Scientist: A phenylalanine on a helix of our target, Protein ArsC, meets two binder helices at once, with another phenylalanine and a largely nonpolar loop nearby.

The target sequence is: MEKKIKVLFVCVHNSARSQMAEAFLNELGSEFFFAESAGLEAGTLNPLAVAVMKEEGIDISNNKTKSAFDFFKQGKLYHYVITVCDESSKERCPLFPGITKRIHWSFDDPSSLTGSEEEKLEKTRQIRDHIKAAVEDFIRNVK

The starting minibinder, 65 residues long, is: GERAIKRLAKRLLRKYKKQGYPEEETISRSYQGLESYLIRNGLPPWSREQRENLIDFMLAFLRSQ

Colleague: That residue is the target's Phe72, its neighbor is Phe69, and the loop contacts span Arg92 to Ile99. Every structure and binding outcome here is predicted, not measured.

Scientist: The first candidate combines Q19D, G20Y and R51L. The binder's Gln19, in helix 1, hydrogen-bonds through its backbone to target Arg92, which loop residue Gly20 grazes. Arg51, in helix 3, rests on target Phe72 and bonds to the backbones of Phe72 and Lys73. Does this candidate bind less well than the start?

Colleague: Yes, far less well in the prediction, and no reliable pose emerges. Leucine cannot make arginine's side-chain hydrogen bonds, but any of the substitutions could be responsible.

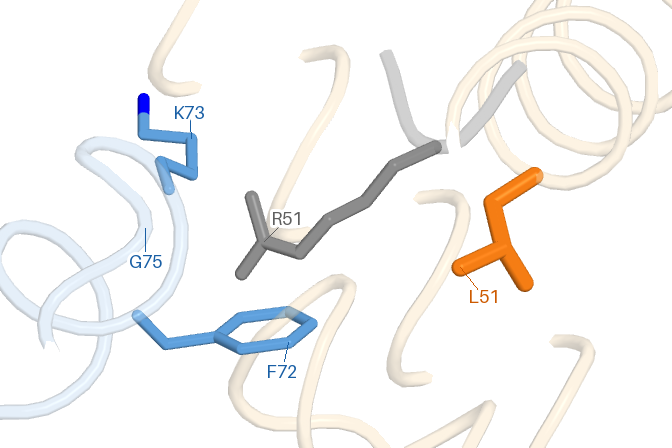
R51L is overlaid on the earlier pose near target Phe72, Lys73 and Gly75, with the old side chain gray, the new orange and target residues blue. Dashes in these pictures mark polar contacts in a single prediction; the text counts only contacts that most of the models share.

Scientist: Take Q19Y, E25Y and R29K. Gln19 bonds to target Arg92. In binder helix 2, Glu25 touches target Pro94 and bonds to Leu95's backbone, while Arg29 touches Leu95 and bonds to Cys93's backbone. Should this keep, gain or lose binding?

Colleague: It is expected to lose a great deal. Its placement is uncertain, so disruption of those loop contacts is only a guess.

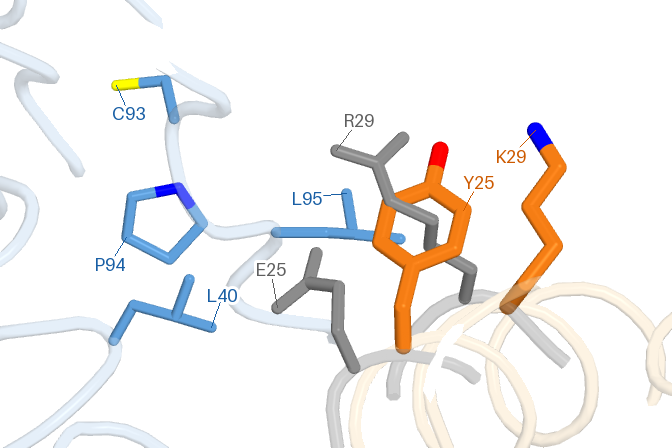
E25Y and R29K appear beside target Cys93, Pro94 and Leu95.

Scientist: What's the likely effect of E25Q, R29V and R51W, replacing three residues that bond to the target's backbone?

Colleague: A large predicted loss in binding, again without a dependable pose. Valine cannot hydrogen-bond through its side chain and tryptophan is bulky, but their effects cannot be separated.

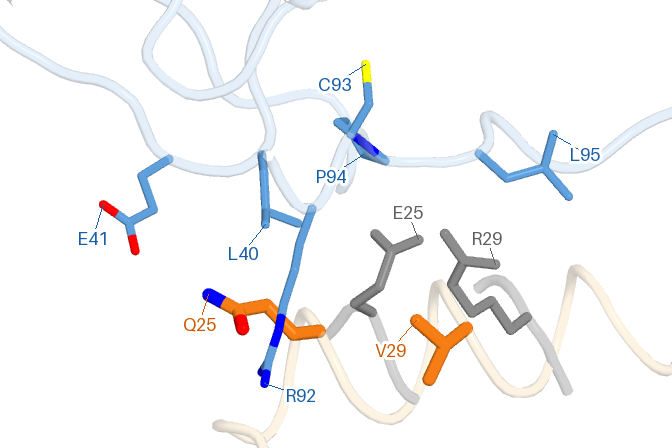
E25Q and R29V are shown with target Arg92 through Leu95.

Scientist: E24D and I27A shorten two helix 2 residues lying against target Phe69. Is this candidate worse at binding than the start?

Colleague: Yes, it is predicted to be worse. Both still touch Phe69, binder Leu59 joins them, and binder Glu35 bonds to target Gly98's backbone. The shorter pair may cover the ring less well despite those additions.

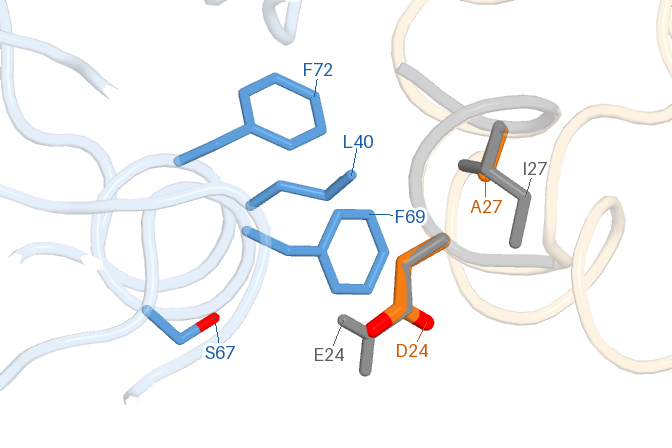
E24D and I27A appear near target Phe69 and Phe72.

Scientist: Consider S28A, E35D and R51P. In helix 2, Ser28 touches target Pro97, and Glu35 skims Gly98 and Ile99; Arg51 holds target Phe72 and Lys73. Would binding be better or worse?

Colleague: Far worse, as modelled, so the start remains the current lead. Ala28 keeps Pro97, but Asp35 and Pro51 make no lasting contact, although binder Gln32 and Pro45 pick up target Pro97 and Ile99 respectively. Proline may also distort helix 3.

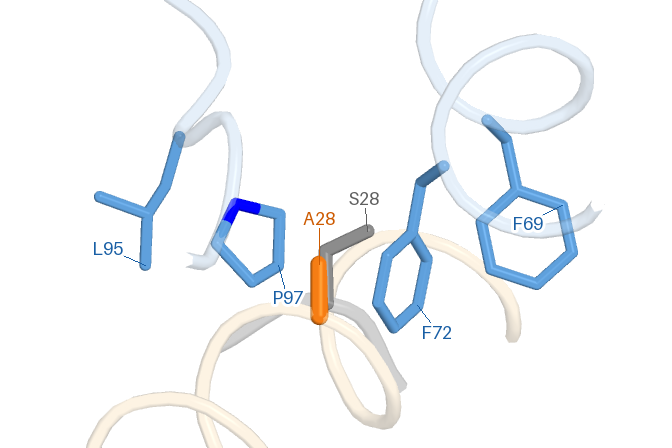
S28A is shown with target Phe69, Phe72, Leu95 and Pro97.

Scientist: I27V alone trims one carbon from a side chain touching target Phe69. Does it bind less well than the current lead?

Colleague: No, it is predicted to bind better and becomes the current lead. Val27 keeps Phe69, and binder Leu59 now reaches that ring. Valine may make room for closer packing while retaining nonpolar surface that alanine lacks.

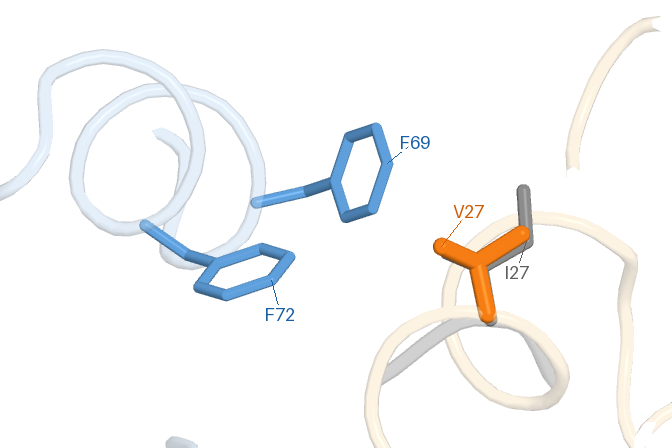
I27V appears beside target Phe69 and Phe72.

Scientist: On that background come S28M and S36E, both in helix 2. Ser28 touches target Pro97, while Ser36 has no consistent partner. Should binding hold, rise or fall?

Colleague: It is expected to rise, and both substitutions carry forward. Met28 spans target Phe69, Phe72 and Pro97, while Glu36 stays unengaged. Binder Glu25 trades its Pro94 and Leu95 contacts for a salt bridge with target Arg92, near the like-charged Glu41, and binder Tyr21 leaves Arg92. Flexible, nonpolar methionine plausibly fills space that serine leaves empty, though its effect is not isolated.

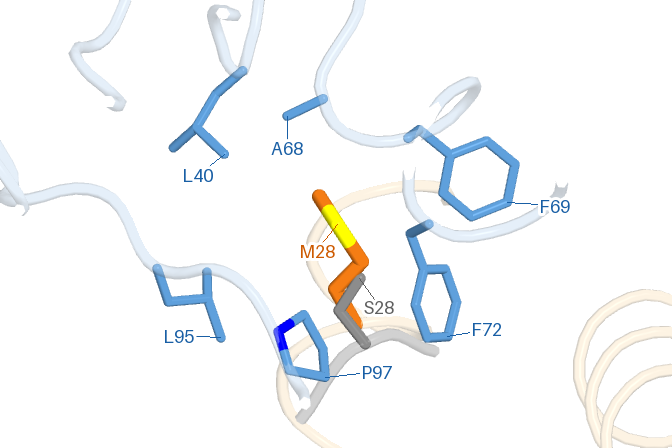
S28M is shown among target Phe69, Phe72, Leu95 and Pro97.

Scientist: What's the likely effect of E24D, Q32A and R51K? Glu24 touches target Phe69, Gln32 in helix 2 lies on target Leu95 and Pro97, and Arg51 retains its two backbone bonds.

Colleague: No real change in predicted binding, so the current lead stays. Asp24 keeps Phe69, Ala32 keeps only Pro97, and Lys51 touches and bonds to Phe72. The bond to target Lys73 seems dispensable.

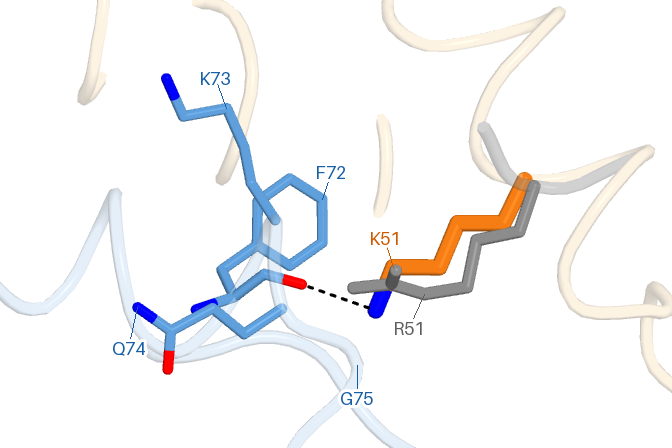
R51K appears beside target Phe72 through Gly75.

Scientist: In the current lead, Glu35 touches target Gly98 and bonds to its backbone. Is E35D worse at binding?

Colleague: No, it is computed to be equivalent and is not kept. The shorter aspartate only brushes Gly98, suggesting that this bond adds little.

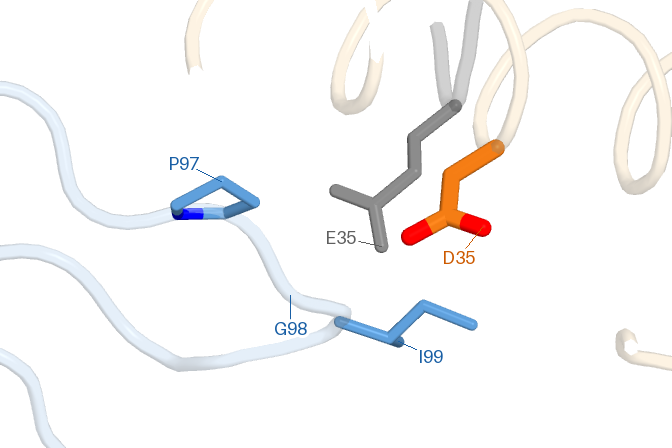
E35D is shown with target Pro97, Gly98 and Ile99.

Scientist: E25Q neutralizes Glu25, which touches target Leu40, pairs with Arg92 and sits near Glu41. Would it bind better or worse?

Colleague: Neither; the prediction is about the same, and Glu25 stays. Gln25 keeps Leu40 and bonds to target Leu95's backbone, while binder Gln19 and Tyr21 regain Arg92. These contacts and reduced repulsion may offset the missing salt bridge.

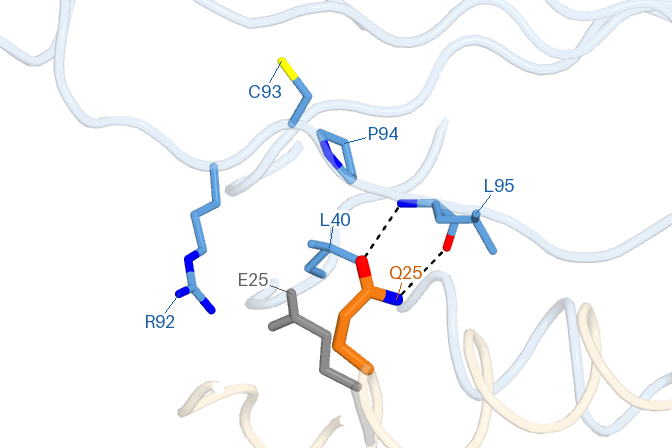
E25Q appears with target Leu40, Arg92 and Leu95.

Scientist: Q32I puts a nonpolar branch where glutamine meets target Leu95 and Pro97. Does it bind less well?

Colleague: No, just as well in the model, leaving the current lead unchanged. Ile32 adds target Phe96, and binder Met28 reaches target Ala68. The contacts do not explain why nothing is gained.

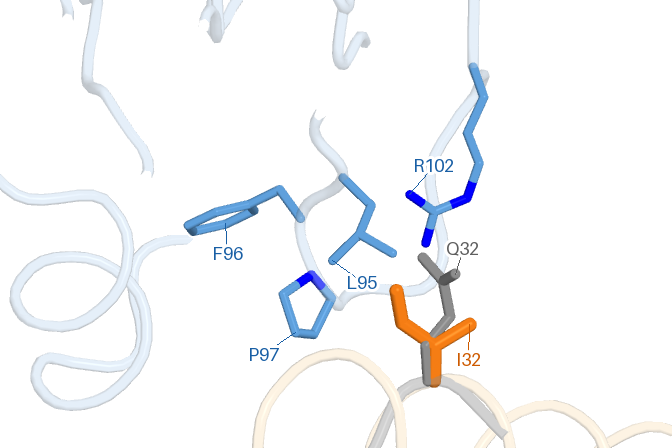
Q32I is shown with target Leu95, Phe96, Pro97 and Arg102.

Scientist: Now take R29W and Q32Y. Both old residues touch target Leu95; Arg29 also bonds to Cys93's backbone, and Gln32 meets Pro97. Should this keep, gain or lose binding?

Colleague: It is expected to keep it, without replacing the current lead. Both rings lie on Leu95, and Tyr32 touches target Arg102. Aromatic packing may compensate for the lost hydrogen bond.

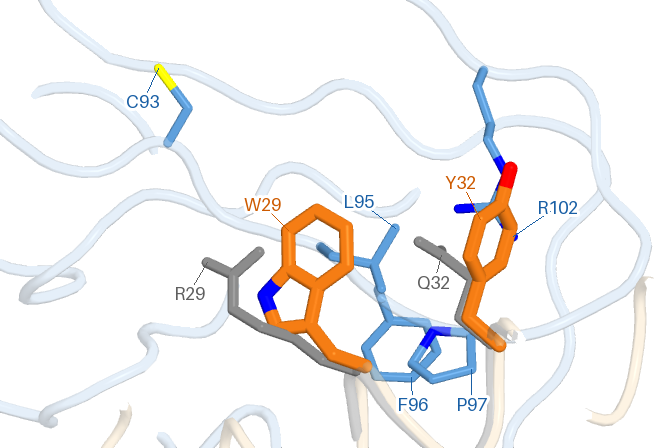
Q32Y and R29W appear near target Cys93, Leu95, Pro97 and Arg102.

Scientist: What's the likely effect of E25W, R29F and R51H? They replace the binder's salt bridge to target Arg92 and its bonding partners for the Cys93, Phe72 and Lys73 backbones.

Colleague: A large loss in predicted binding. Trp25 lies against target Val12, Leu40 and Glu41, Phe29 shifts to Pro94, and His51 keeps Phe72. Binder Tyr21 bonds to Arg92, and Met28 reaches target Ala68. Two bulky rings may fit the loop poorly while sacrificing its polar contacts, but no single substitution can be blamed.

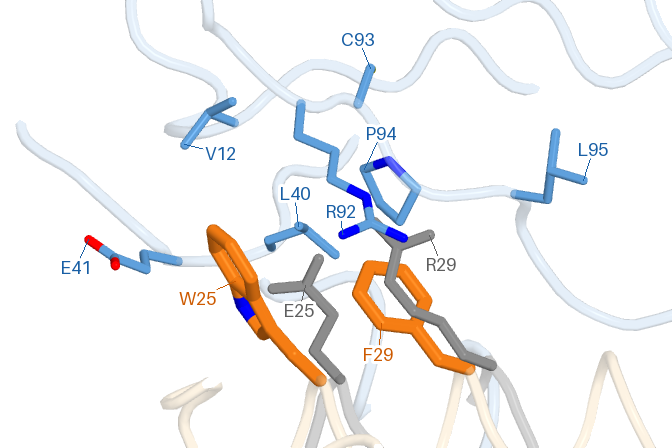
E25W and R29F are shown with target Val12, Leu40, Glu41, Arg92 and Pro94.

Scientist: I39V shortens a helix 2 residue grazing target Ile99, and R51Q replaces the arginine at target Phe72 and Lys73. Is this candidate worse at binding?

Colleague: No, it is predicted to be equivalent, and neither is retained. Val39 still grazes Ile99, and Gln51 keeps only the Phe72 backbone bond. Binder Arg48 takes over Lys73, perhaps compensating, while Tyr21 and Met28 add target Arg92 and Ala68 respectively.

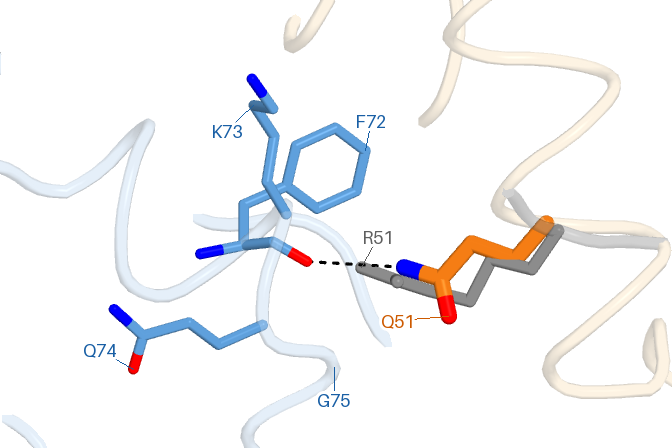
R51Q appears beside target Phe72 through Gly75.

Scientist: Consider E24K, M28E and R29E. Glu24 touches target Phe69, Met28 spans both phenylalanines and Pro97, and Arg29 engages target Cys93 and Leu95. Would binding be better or worse?

Colleague: Far worse by prediction, with no trustworthy pose. Burying glutamate among nonpolar rings is probably costly, though either charge reversal could contribute.

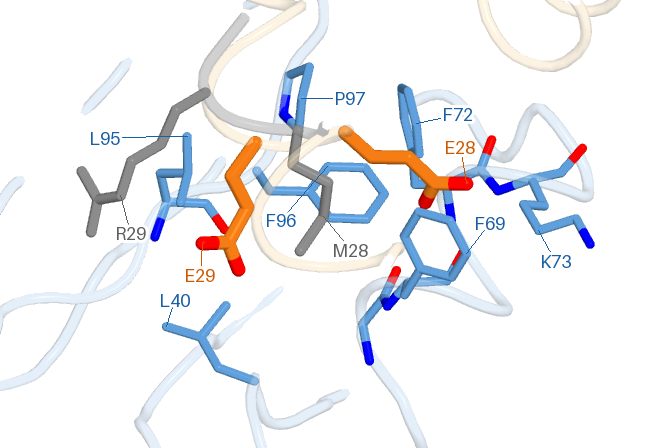
M28E and R29E are overlaid on the earlier pose near target Phe69, Phe72, Leu95 and Pro97.

Scientist: L59M changes the helix 3 leucine resting on target Phe69. Does it bind less well?

Colleague: No, it is expected to bind just as well, and leucine stays. Met59 keeps Phe69, with binder Tyr21 and Met28 again adding target Arg92 and Ala68. Either nonpolar side chain seems to suit the ring.

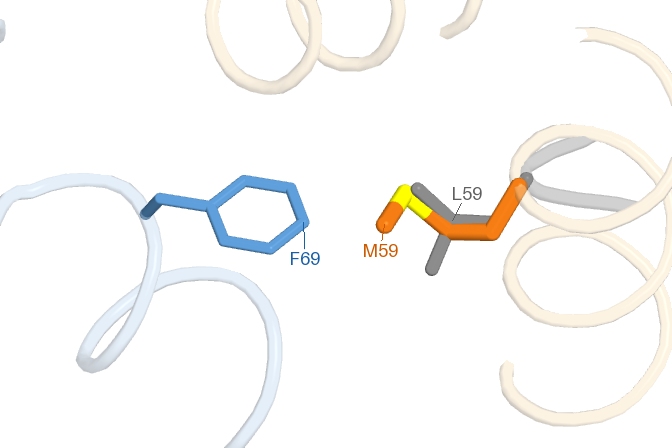
L59M is shown beside target Phe69.

Scientist: Take E35N, W46F and R51H. Glu35 bonds to target Gly98, the binder's loop residue Trp46 has no stable target contact, and Arg51 holds target Phe72 and Lys73. Should this keep, gain or lose binding?

Colleague: It is expected to gain, and all three enter the current lead. Asn35 and binder Pro45 touch target Ile99, while Phe46 remains unengaged. His51 keeps the Phe72 backbone bond and lies against Phe72 and Gly75. A compact ring that can hydrogen-bond may suit this spot, but R51H also appears in a much poorer candidate, so the credit stays with the combination.

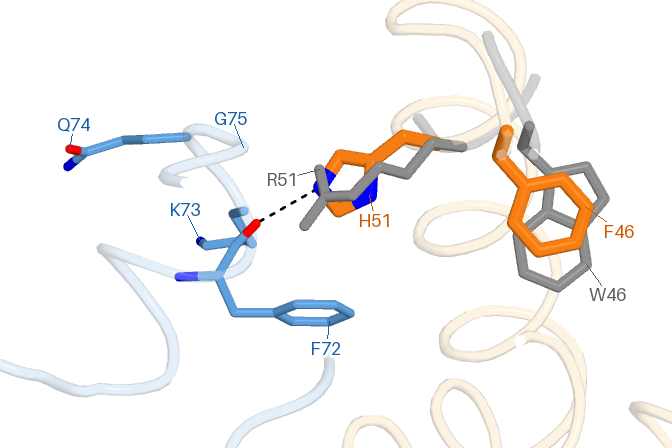
R51H and W46F are shown with target Phe72 through Gly75.

Scientist: Arg48, in binder helix 3, now bonds to target Gln74's backbone. What's the likely effect of R48K?

Colleague: No real change in predicted binding, so arginine stays. Lys48 has no persistent target contact, suggesting that this bond is optional.

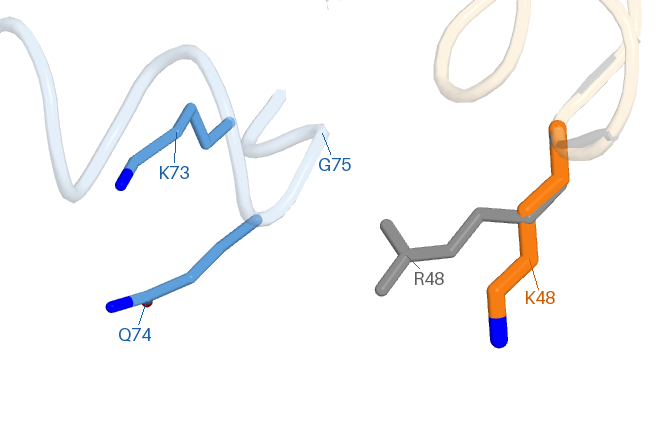
R48K appears near target Lys73, Gln74 and Gly75.

Scientist: Which candidate is best overall?

Colleague: The one carrying I27V, S28M, E35N, S36E, W46F and R51H. It is predicted to bind far better than the start, with a confidently modelled interface.

Its sequence is: GERAIKRLAKRLLRKYKKQGYPEEETVMRSYQGLNEYLIRNGLPPFSREQHENLIDFMLAFLRSQ

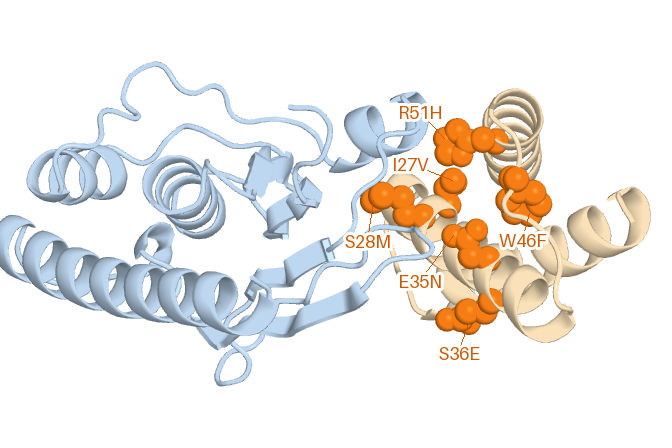
The whole complex shows the target in pale blue and the binder in pale orange, with side chains that differ from the start as orange spheres.

Scientist: So what does this target want from a binder?

Colleague: The predictions favor nonpolar cover over the target's Phe69, Phe72 and Pro97. On the binder, that means methionine at 28 reaching all three, valine at 27, and leucine or methionine at 59. Tyr31 and Ile55 also cover Phe72, though no candidate varies them. At 51, they favor a side chain able to bond to Phe72's backbone: histidine in the best design, with arginine, lysine and glutamine workable in their combinations.

Along the target's loop there is more latitude. Binder position 25 accepts glutamate or glutamine, 29 accepts arginine or, alongside Tyr32, tryptophan, and 32 accepts varied sizes. Extra contacts alone do not ensure better predicted binding.

The predictions disfavor candidates with charge at 28, leucine, proline or tryptophan at 51, alanine at 27, or simultaneous replacement of 25 and 29. Each of those cautions comes from combined substitutions, so none is established on its own.